An antibody Fv against a bacterial NTF2 family protein

The target is a nuclear transport factor 2 family protein from a Deltaproteobacteria bacterium.

Target sequence: MSDTSGALAADREFFKALTDGNGDALNRLLADDFILIDVMRGMEVAKTALVELVGSGQLKFESITPADVHERRYGPTAIVSGRTTMRMRFEQTSVTVQSRYVHIYIEDHGSWRMVSAQGTQIAEG

Starting Fv: VH: EVQLVQSGGDLVQPGGSLRLSCAVSGFSLRTIQMTWVRQAPGRGLEWVSLIGPDGRTYYADSVKGRFTISRDNSKNTLYLQMNSLRVEDTAVYYCARDSFIIFFRPGLDYWGQGTLVTVSS VL: DIQMTQSPSALSASVGDRVTITCQASQDVGSFLNWYQQKPGKAPKLLIYDSSNRETGVPSRFSGGGSGTDFTFTISSLQPEDIATYYCHQDYGLISTFGQGTKVELK

A model of the two together, with the target as the first chain:
């Protein structure tokens, strides 16, 4: 019960939206000014680009395995940190990425919305 | 089938302007990073400019302030506006799909056919 | 900018020969290094990405390797259709750069 409405629950819903290819869920979870900093090249990716990429099926997440997840809370702001192993496919190219990540959430009208995401690629182990 | 069809090459005088077009099919420009690369006659490849899916743009120092990359998502067309052209801008210009998005780095996997820009008095 | 230096700038080889081209980056680019083939009058074609991965449809005689600053590209058995100029390309940074190219000709 306690996690169904907090930032940790929103973070689980975010990963589920990615693996389901659910652009509508992703659109609800992300703030309008959301920015993701790309783990591979460090480029900024806006909400509209991420939602379309995932929702169209152009980028498919075959699995996402989060680990070592924890939350730090500062009033209406929550910072979620963790580690992932992600299997992804774009057209015929598949890749597995391991990363450490930070997701920043703001409480907005009783819901938590992600405003910022950044990952750092790590080696296995 | 992914295709990049280029147009807009011409002979222009120094100081002039020209807009190159790259019409794409088989994917949406809205979600893909795109790049312009040029090749002066008899010379190697030179990266020129990049536009990401969020519309952020980046430029080589040699063209910064003079060239503007843009796109029209409704027409699925990439543009390169070239102003204050110089003789050294003479080259074949290629648009290319930079499939490097978020988590993938597969290089420039599709290229347009190239269009010649000649800057000469 | 990260400078990419290819060696040699040109080479001649016979059909069946092993061809090796090297590429050196002015700073560590990890594995973010690609190889392109350009035949006369045509646009470049991606052969190898991320240092060592062959693009779909690229013959197995083409291979790449290396990381950091030193990279190699190899054609294990040169064929007549491999006559082209080959370019390395780093995409580690926001501003990417190409090597100057290596022209491969038949003896």
């Amino acid at each position: 019960m306690s996690d169904t409405s907090g930032a940790l629950a929103a973070d689980r819903e975010f990963f589920k939206a990615l693996t389901d290819g659910n652009g509508d869920a992703l659109n609800r979870l992300l703030a309008d000014d959301f920015i993701l900093i790309d783990v591979m090249r460090g480029m900024e990716v806006a909400k509209t680009a991420l939602v379309e990429l995932v929702g169209s099926g152009q980028l498919k997440f075959e699995s996402i395995t989060p680990a070592d997840v924890h939350e730090r809370r500062y009033g209406p702001t929550a910072i979620v940190s963790g580690r992932t192993t992600m299997r992804m496919r774009f057209e015929q190219t598949s890749v597995t990425v391991q990363s450490r990540y930070v997701h920043i959430y703001i409480e907005d009208h009783g819901s938590w919305r992600m405003v910022s995401a950044q990952g750092t690629q790590i080696a296995e182990g | 089938e992914v295709q990049l069809v280029q147009s807009g090459g011409d002979l222009v005088q120094p100081g002039g302007s020209l807009r190159l077009s790259c019409a794409v099919s088989g994917f949406s420009l809205r979600t893909i990073q795109m790049t312009w690369v040029r090749q002066a006659p008899g010379r190697g490849l030179e990266w020129v400019s990049l536009i990401g899916p969020d519309g952020r743009t980046y430029y080589a120092d040699s063209v910064k302030g003079r060239f503007t990359i843009s796109r029209d998502n409704s027409k699925n067309t990439l543009y390169l506006q070239m102003n204050s052209l110089r003789v050294e801008d003479t080259a074949v210009y290629y648009c290319a799909r930079d499939s490097f998005i978020i988590f993938f780095r597969p290089g420039l996997d599709y290229w347009g056919q190239g269009t010649l820009v000649t800057v000469s008095s | 900018d990260i400078q990419m230096t290819q060696s040699p700038s040109a080479l001649s080889a016979s059909v069946g020969d092993r061809v090796t081209i090297t590429c050196q980056a002015s700073q560590d680019v990890g594995s973010f290094l690609n190889w392109y083939q350009q035949k006369p009058g045509k646009a470049p074609k991606l052969l190898i990405y991320d240092s060592s991965n062959r693009e779909t449809g690229v013959p197995s005689r083409f291979s790449g390797g290396g990381s950091g600053t030193d990279f190699t590209f190899t054609i294990s058995s040169l064929q007549p259709e491999d006559i082209a100029t080959y370019y390395c390309h780093q995409d580690y940074g926001l501003i990417s750069t190409f090597g100057q190219g290596t022209k491969v000709e038949l003896k």

The site takes in the target's helix around E52, strands bearing D38, M43 and M88, and loops carrying R41 and E91. Binder residues are marked VH or VL, and unmarked residues are the target's. Numbering runs sequentially along each chain. All structures and binding outcomes here come from computation rather than experiment. Each variant is built on, and compared with, the best design so far, the incumbent.

We begin with VH T31→A/D54→N. The threonine, in CDR-H1, rests on E52 and L53 and hydrogen-bonds to Q58; the aspartate, in CDR-H2, sits near the like charge of E44. With both replacements, the target is predicted to be held about equally tightly, so neither is kept. The asparagine bonds to the E44 backbone, while the alanine retains only L53. Gain and loss may cancel.

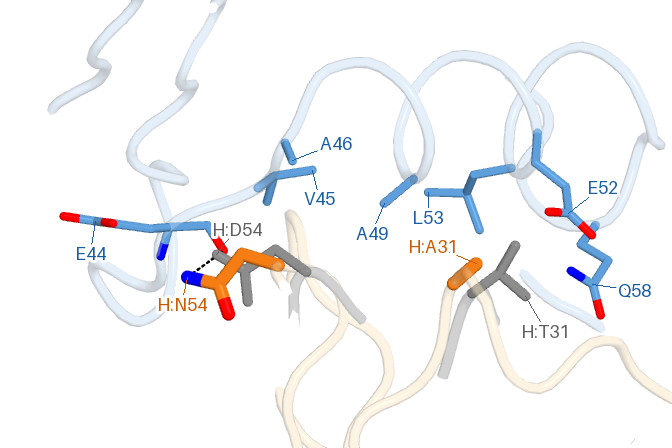
VH T31→A/D54→N near E44, E52 and Q58, with old side chains gray, new ones orange and target residues blue. The close-ups each come from a single predicted structure, whose polar contacts are dashed; some don't hold up in repeat predictions, and the text doesn't count them.

VH Y58→L replaces a CDR-H2 ring lying against M43. Computed engagement remains roughly steady, and the tyrosine stays. Leucine finds no lasting contact, suggesting that the ring's packing contributes little.

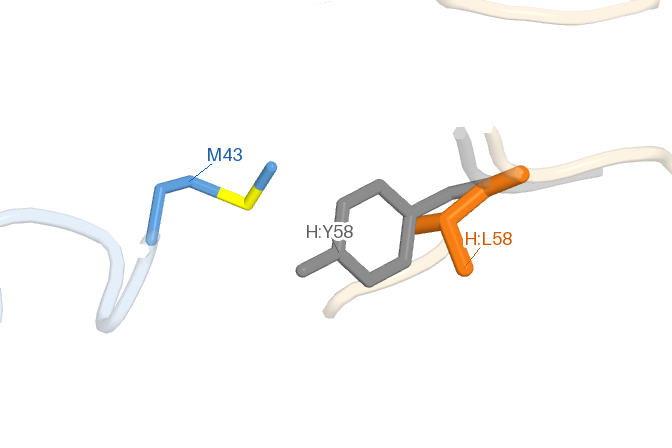
VH Y58→L beside M43.

Consider VH F103→Y/F104→L, in CDR-H3. The first ring touches M86, and the second F90, T93 and V95. Predicted affinity is essentially unchanged, and the incumbent stands. Tyrosine spreads across V39, M40, M86, M88 and V97, whereas leucine keeps only V95, so better burial of one may offset poorer burial of the other.

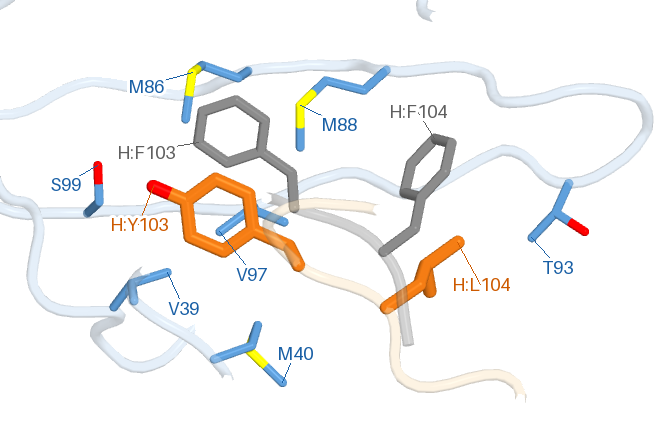
VH F103→Y/F104→L among M86, M88, T93 and V97.

The binder is next altered by VH P53→L/F100→N. The CDR-H2 proline touches A49, and the CDR-H3 phenylalanine lies against D38 and R41. The modelled grip tightens greatly, and this becomes the incumbent. Leucine only grazes M43, E44 and V45, and asparagine keeps R41. Nearby, VH I102 gains a backbone hydrogen bond to D38 and VH F103 reaches V97. A small polar residue may suit the charged patch and let the loop settle, though neither replacement can be credited alone.

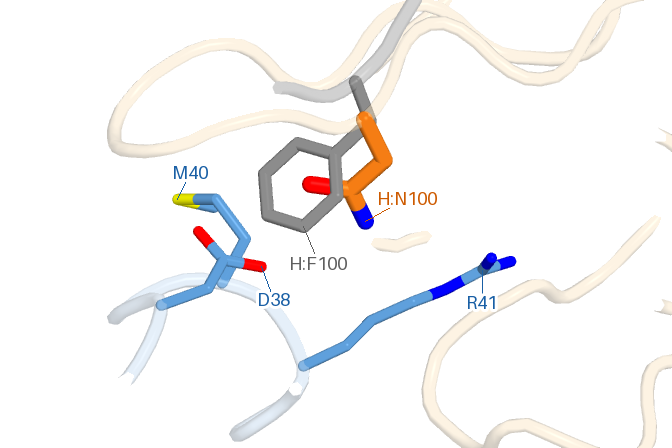
VH F100→N beside D38, M40 and R41.

VH R97→Y replaces the arginine at the base of CDR-H3 that forms a salt bridge with E91. Predicted binding is far weaker than the incumbent's, so arginine stays. Tyrosine merely brushes F90, and VH I32 loses its packing there. The missing charge pair is the likely cost, especially with the acidic VH D109 near E91.

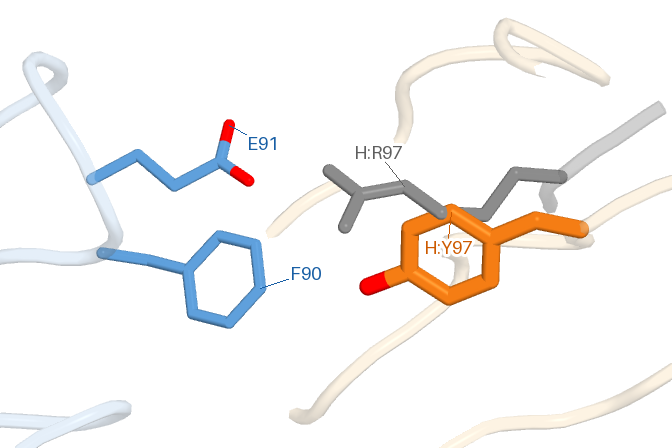
VH R97→Y near F90 and E91.

In VH T31→Y/L53→I/R97→K/F103→Q, the outgoing threonine contacts E52, L53 and Q58, the leucine skims the M43 strand, and the arginine pairs with E91. The phenylalanine sits among V39, M86, M88, V97, S99 and Q121. The computed outcome is strongly negative, and nothing is kept. Tyrosine hydrogen-bonds to E52, isoleucine meets A49 and lysine preserves the salt bridge, but glutamine retains only V97. Losing the ring from that largely hydrophobic pocket is a plausible cause, though it is not isolated.

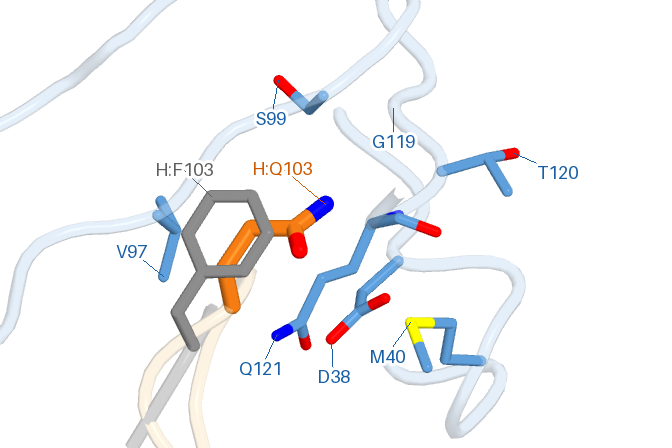
VH F103→Q near M40, V97, S99 and Q121.

VH I102→L changes a CDR-H3 residue whose backbone bonds to D38. With it, the target is expected to be held more tightly, and it joins the incumbent. Leucine keeps the bond and also packs against D38; VH L53 settles on M43, and VH R105 bonds to the M40 backbone. Moving the side-chain branch away from the backbone probably eases the loop's fit.

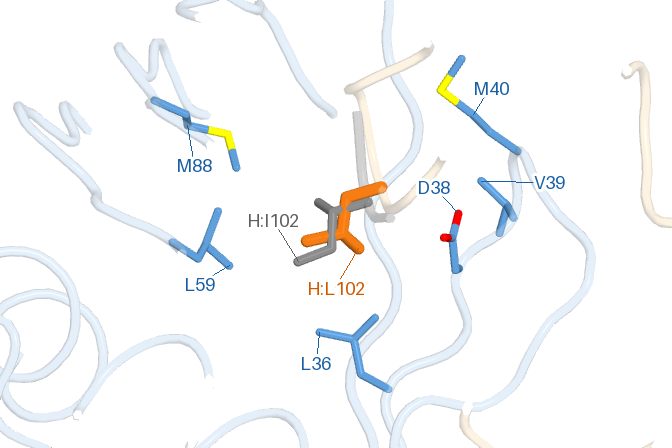
VH I102→L among L36, D38 and L59.

Next door, VH I101→S replaces a side chain leaning on F90. Predicted engagement fades sharply, and the variant is dropped. Serine scarcely reaches D38, and the new VH L53 and VH R105 contacts disappear. Hydrophobic bulk here seems to brace the surrounding interface.

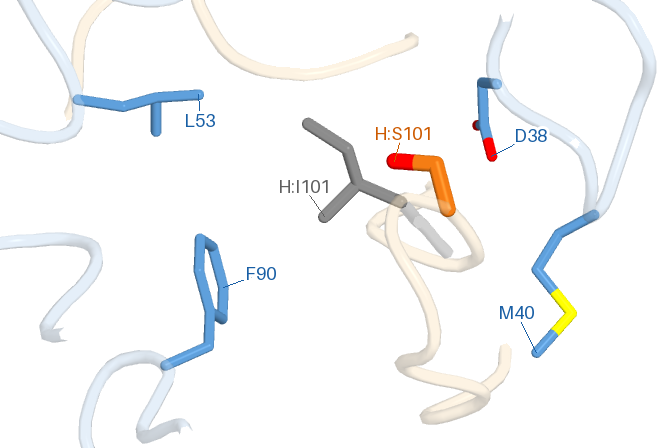
VH I101→S near D38, L53 and F90.

Take VH N100→I/F103→I/F104→W with VL G93→R. The asparagine touches R41, to which the CDR-L3 glycine's backbone bonds, while the two rings cover a surface including M86, M88, F90, V95 and V97. Predicted affinity is much lower, and the incumbent stays. The pose shifts: VH I100 and VL R93 have no stable partner, VH I103 touches only M88, VH W104 only M40, and the backbone bond to D38 is gone. Reshaping the loop tip and placing a positive charge near R41 could both contribute.

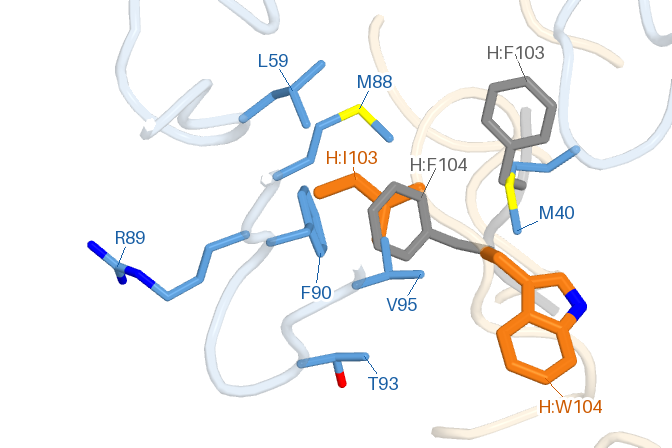
VH F103→I/F104→W near M40, M88 and F90, with the old binder laid onto the new pose.

Now the binder takes VH R30→F/S99→A/I101→L/F103→Y. The CDR-H1 arginine pairs with E52, the serine grazes F90, the isoleucine rests on it, and the phenylalanine occupies the M86 pocket. The modelled grip tightens, and all four are carried forward. VH F30 lies along the helix at T48, A49 and E52, VH A99 meets F90, and VH L101 turns to D38. VH Y103 keeps the pocket, exchanging M40 for V39, and VH L102 reaches L59. Together, the packing changes apparently outweigh the lost salt bridge and hydrogen bonds.

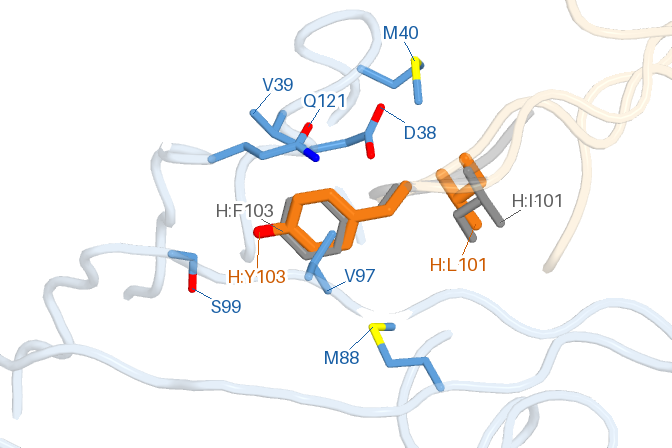
VH I101→L/F103→Y among D38, V39, M88 and Q121.

VL G93→I/L94→V replaces the glycine bonded to R41 and a leucine touching R41 and M43. Computed binding is about as strong as the incumbent's, and neither is adopted. Isoleucine just brushes R41, and valine keeps R41 alone. The contacts do not explain why these losses cost so little.

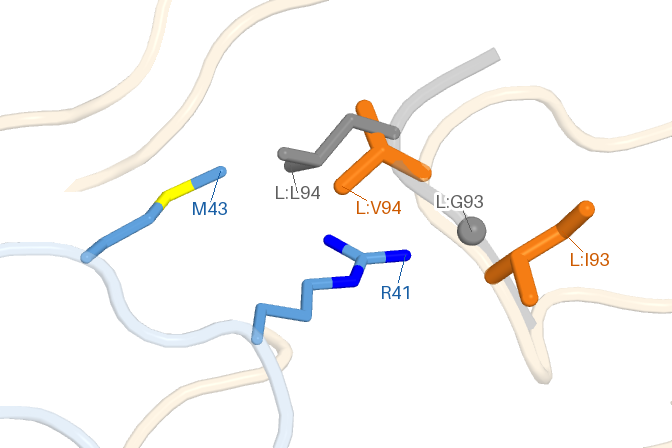
VL G93→I/L94→V beside R41 and M43.

VH D98→T/L101→G replaces the CDR-H3 aspartate paired with R41 and the leucine against D38. The computed result is heavily negative, so both originals stay. Threonine has no steady partner, glycine makes only glancing contacts, and the pose shifts, with VH Y103 leaving V39 and M86. Losing a charged anchor while making the loop more flexible probably unseats it.

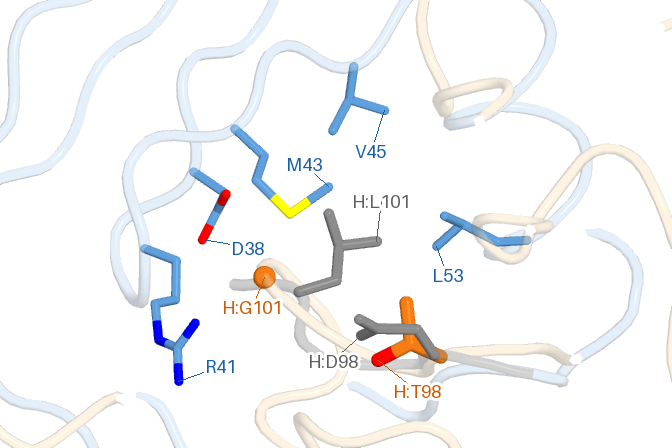
VH D98→T/L101→G near D38, R41 and M43.

VH L102→R changes the leucine that touches L59 and bonds through its backbone to D38. The target is predicted to be held far more weakly, and leucine remains. Arginine preserves the bond but loses L59. Although D38 is close, the side chain probably faces nonpolar surroundings where a charge is costly to bury.

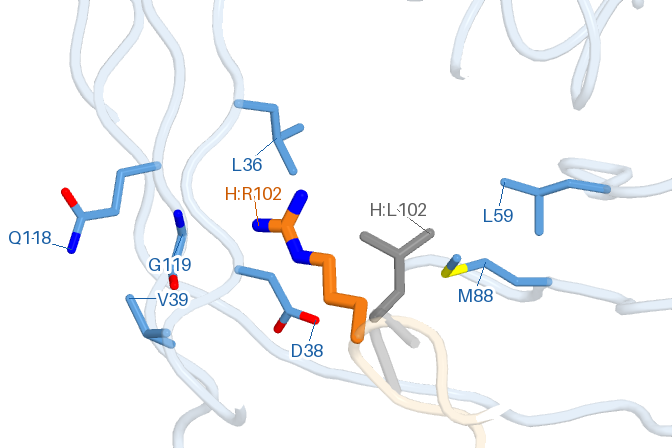
VH L102→R among L36, D38, L59 and M88.

In VH T31→Y/R56→H/A99→L/Y103→Q, the threonine starts on E52 and L53, the CDR-H2 arginine pairs with E44, the alanine touches F90 and the tyrosine fills the pocket. Modelled engagement falls steeply, and the variant is set aside. VH Y31 takes over T48 and A49 from VH F30, histidine loses E44, leucine keeps F90, and glutamine holds only M88 and V97. The pocket is again suspect, but both glutamine variants also carry VH T31→Y, so the blame cannot be separated.

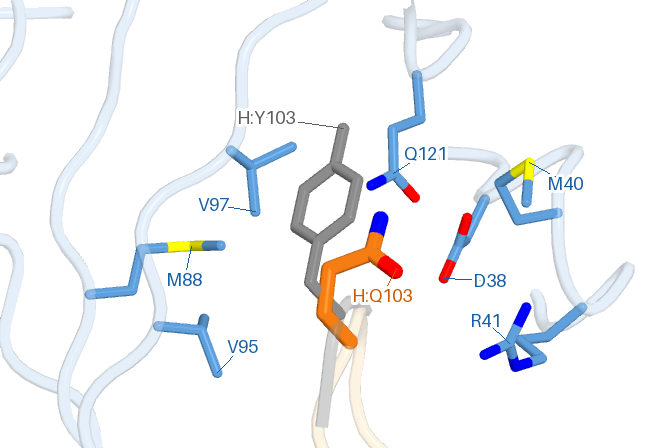
VH Y103→Q near M88, V97 and Q121.

Consider VH L53→F/D98→L, where the leucine lies on M43 and V45 and the aspartate pairs with R41. Predicted affinity is lowered, and the incumbent stands. Phenylalanine keeps the same partners, but VH L98 hardly reaches R41, and neighbouring CDR-H3 contacts rearrange. Both variants lacking this salt bridge fare worse, which suggests it matters, though neither tests it alone.

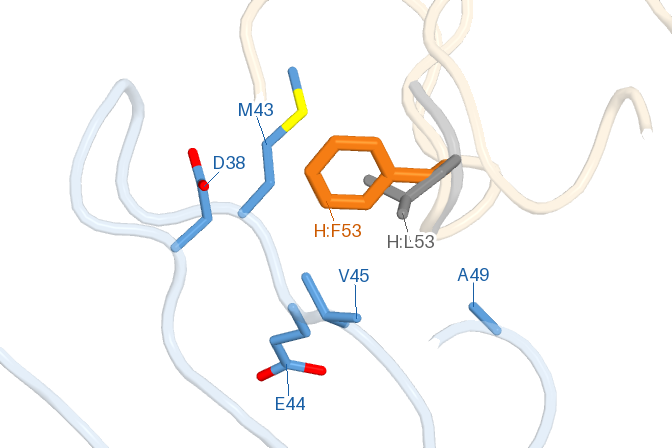
VH L53→F beside M43, E44 and V45.

The best design overall carries VH R30→F/P53→L/S99→A/F100→N/I101→L/I102→L/F103→Y, with VL unchanged. It is predicted to bind far better than the start, and its interface is modelled with confidence.

Final Fv: VH: EVQLVQSGGDLVQPGGSLRLSCAVSGFSLFTIQMTWVRQAPGRGLEWVSLIGLDGRTYYADSVKGRFTISRDNSKNTLYLQMNSLRVEDTAVYYCARDANLLYFRPGLDYWGQGTLVTVSS VL: DIQMTQSPSALSASVGDRVTITCQASQDVGSFLNWYQQKPGKAPKLLIYDSSNRETGVPSRFSGGGSGTDFTFTISSLQPEDIATYYCHQDYGLISTFGQGTKVELK

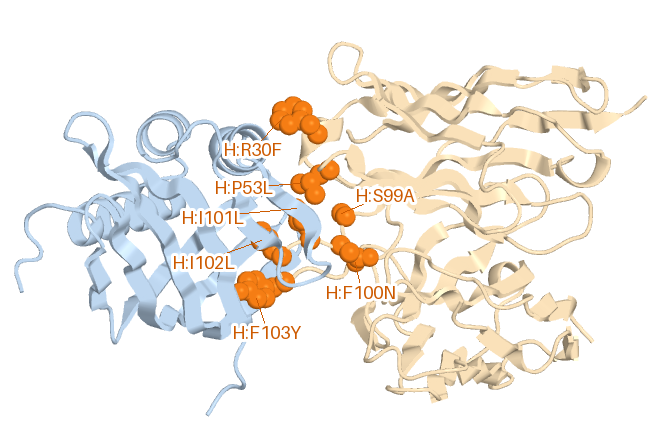
The final complex, with the target pale blue, the binder pale orange and side chains that differ from the start as orange spheres.

The predictions favor a hydrophobic CDR-H3 tip flanked by charge pairs. That means aromatic rings at VH 103 and 104 over the surface around M88, although leucine at VH 104 is tolerated beside tyrosine at VH 103. VH 101 prefers aliphatic bulk, and VH 102 a leucine with its backbone bonded to D38. At the base, the favored charges are positive at VH 97 for E91 and probably negative at VH 98 for R41. Phenylalanine at VH 30, leucine at VH 53, alanine at VH 99 and asparagine at VH 100 are supported only in combination, while VH 58 and VL 93 and 94 tolerate the aliphatic replacements tried. The clearest things to avoid are removing the charge at VH 97, putting a small polar residue at VH 101 and introducing arginine at VH 102. Giving up the ring at VH 103 also looks unfavorable, since every variant that does so is predicted to bind far worse.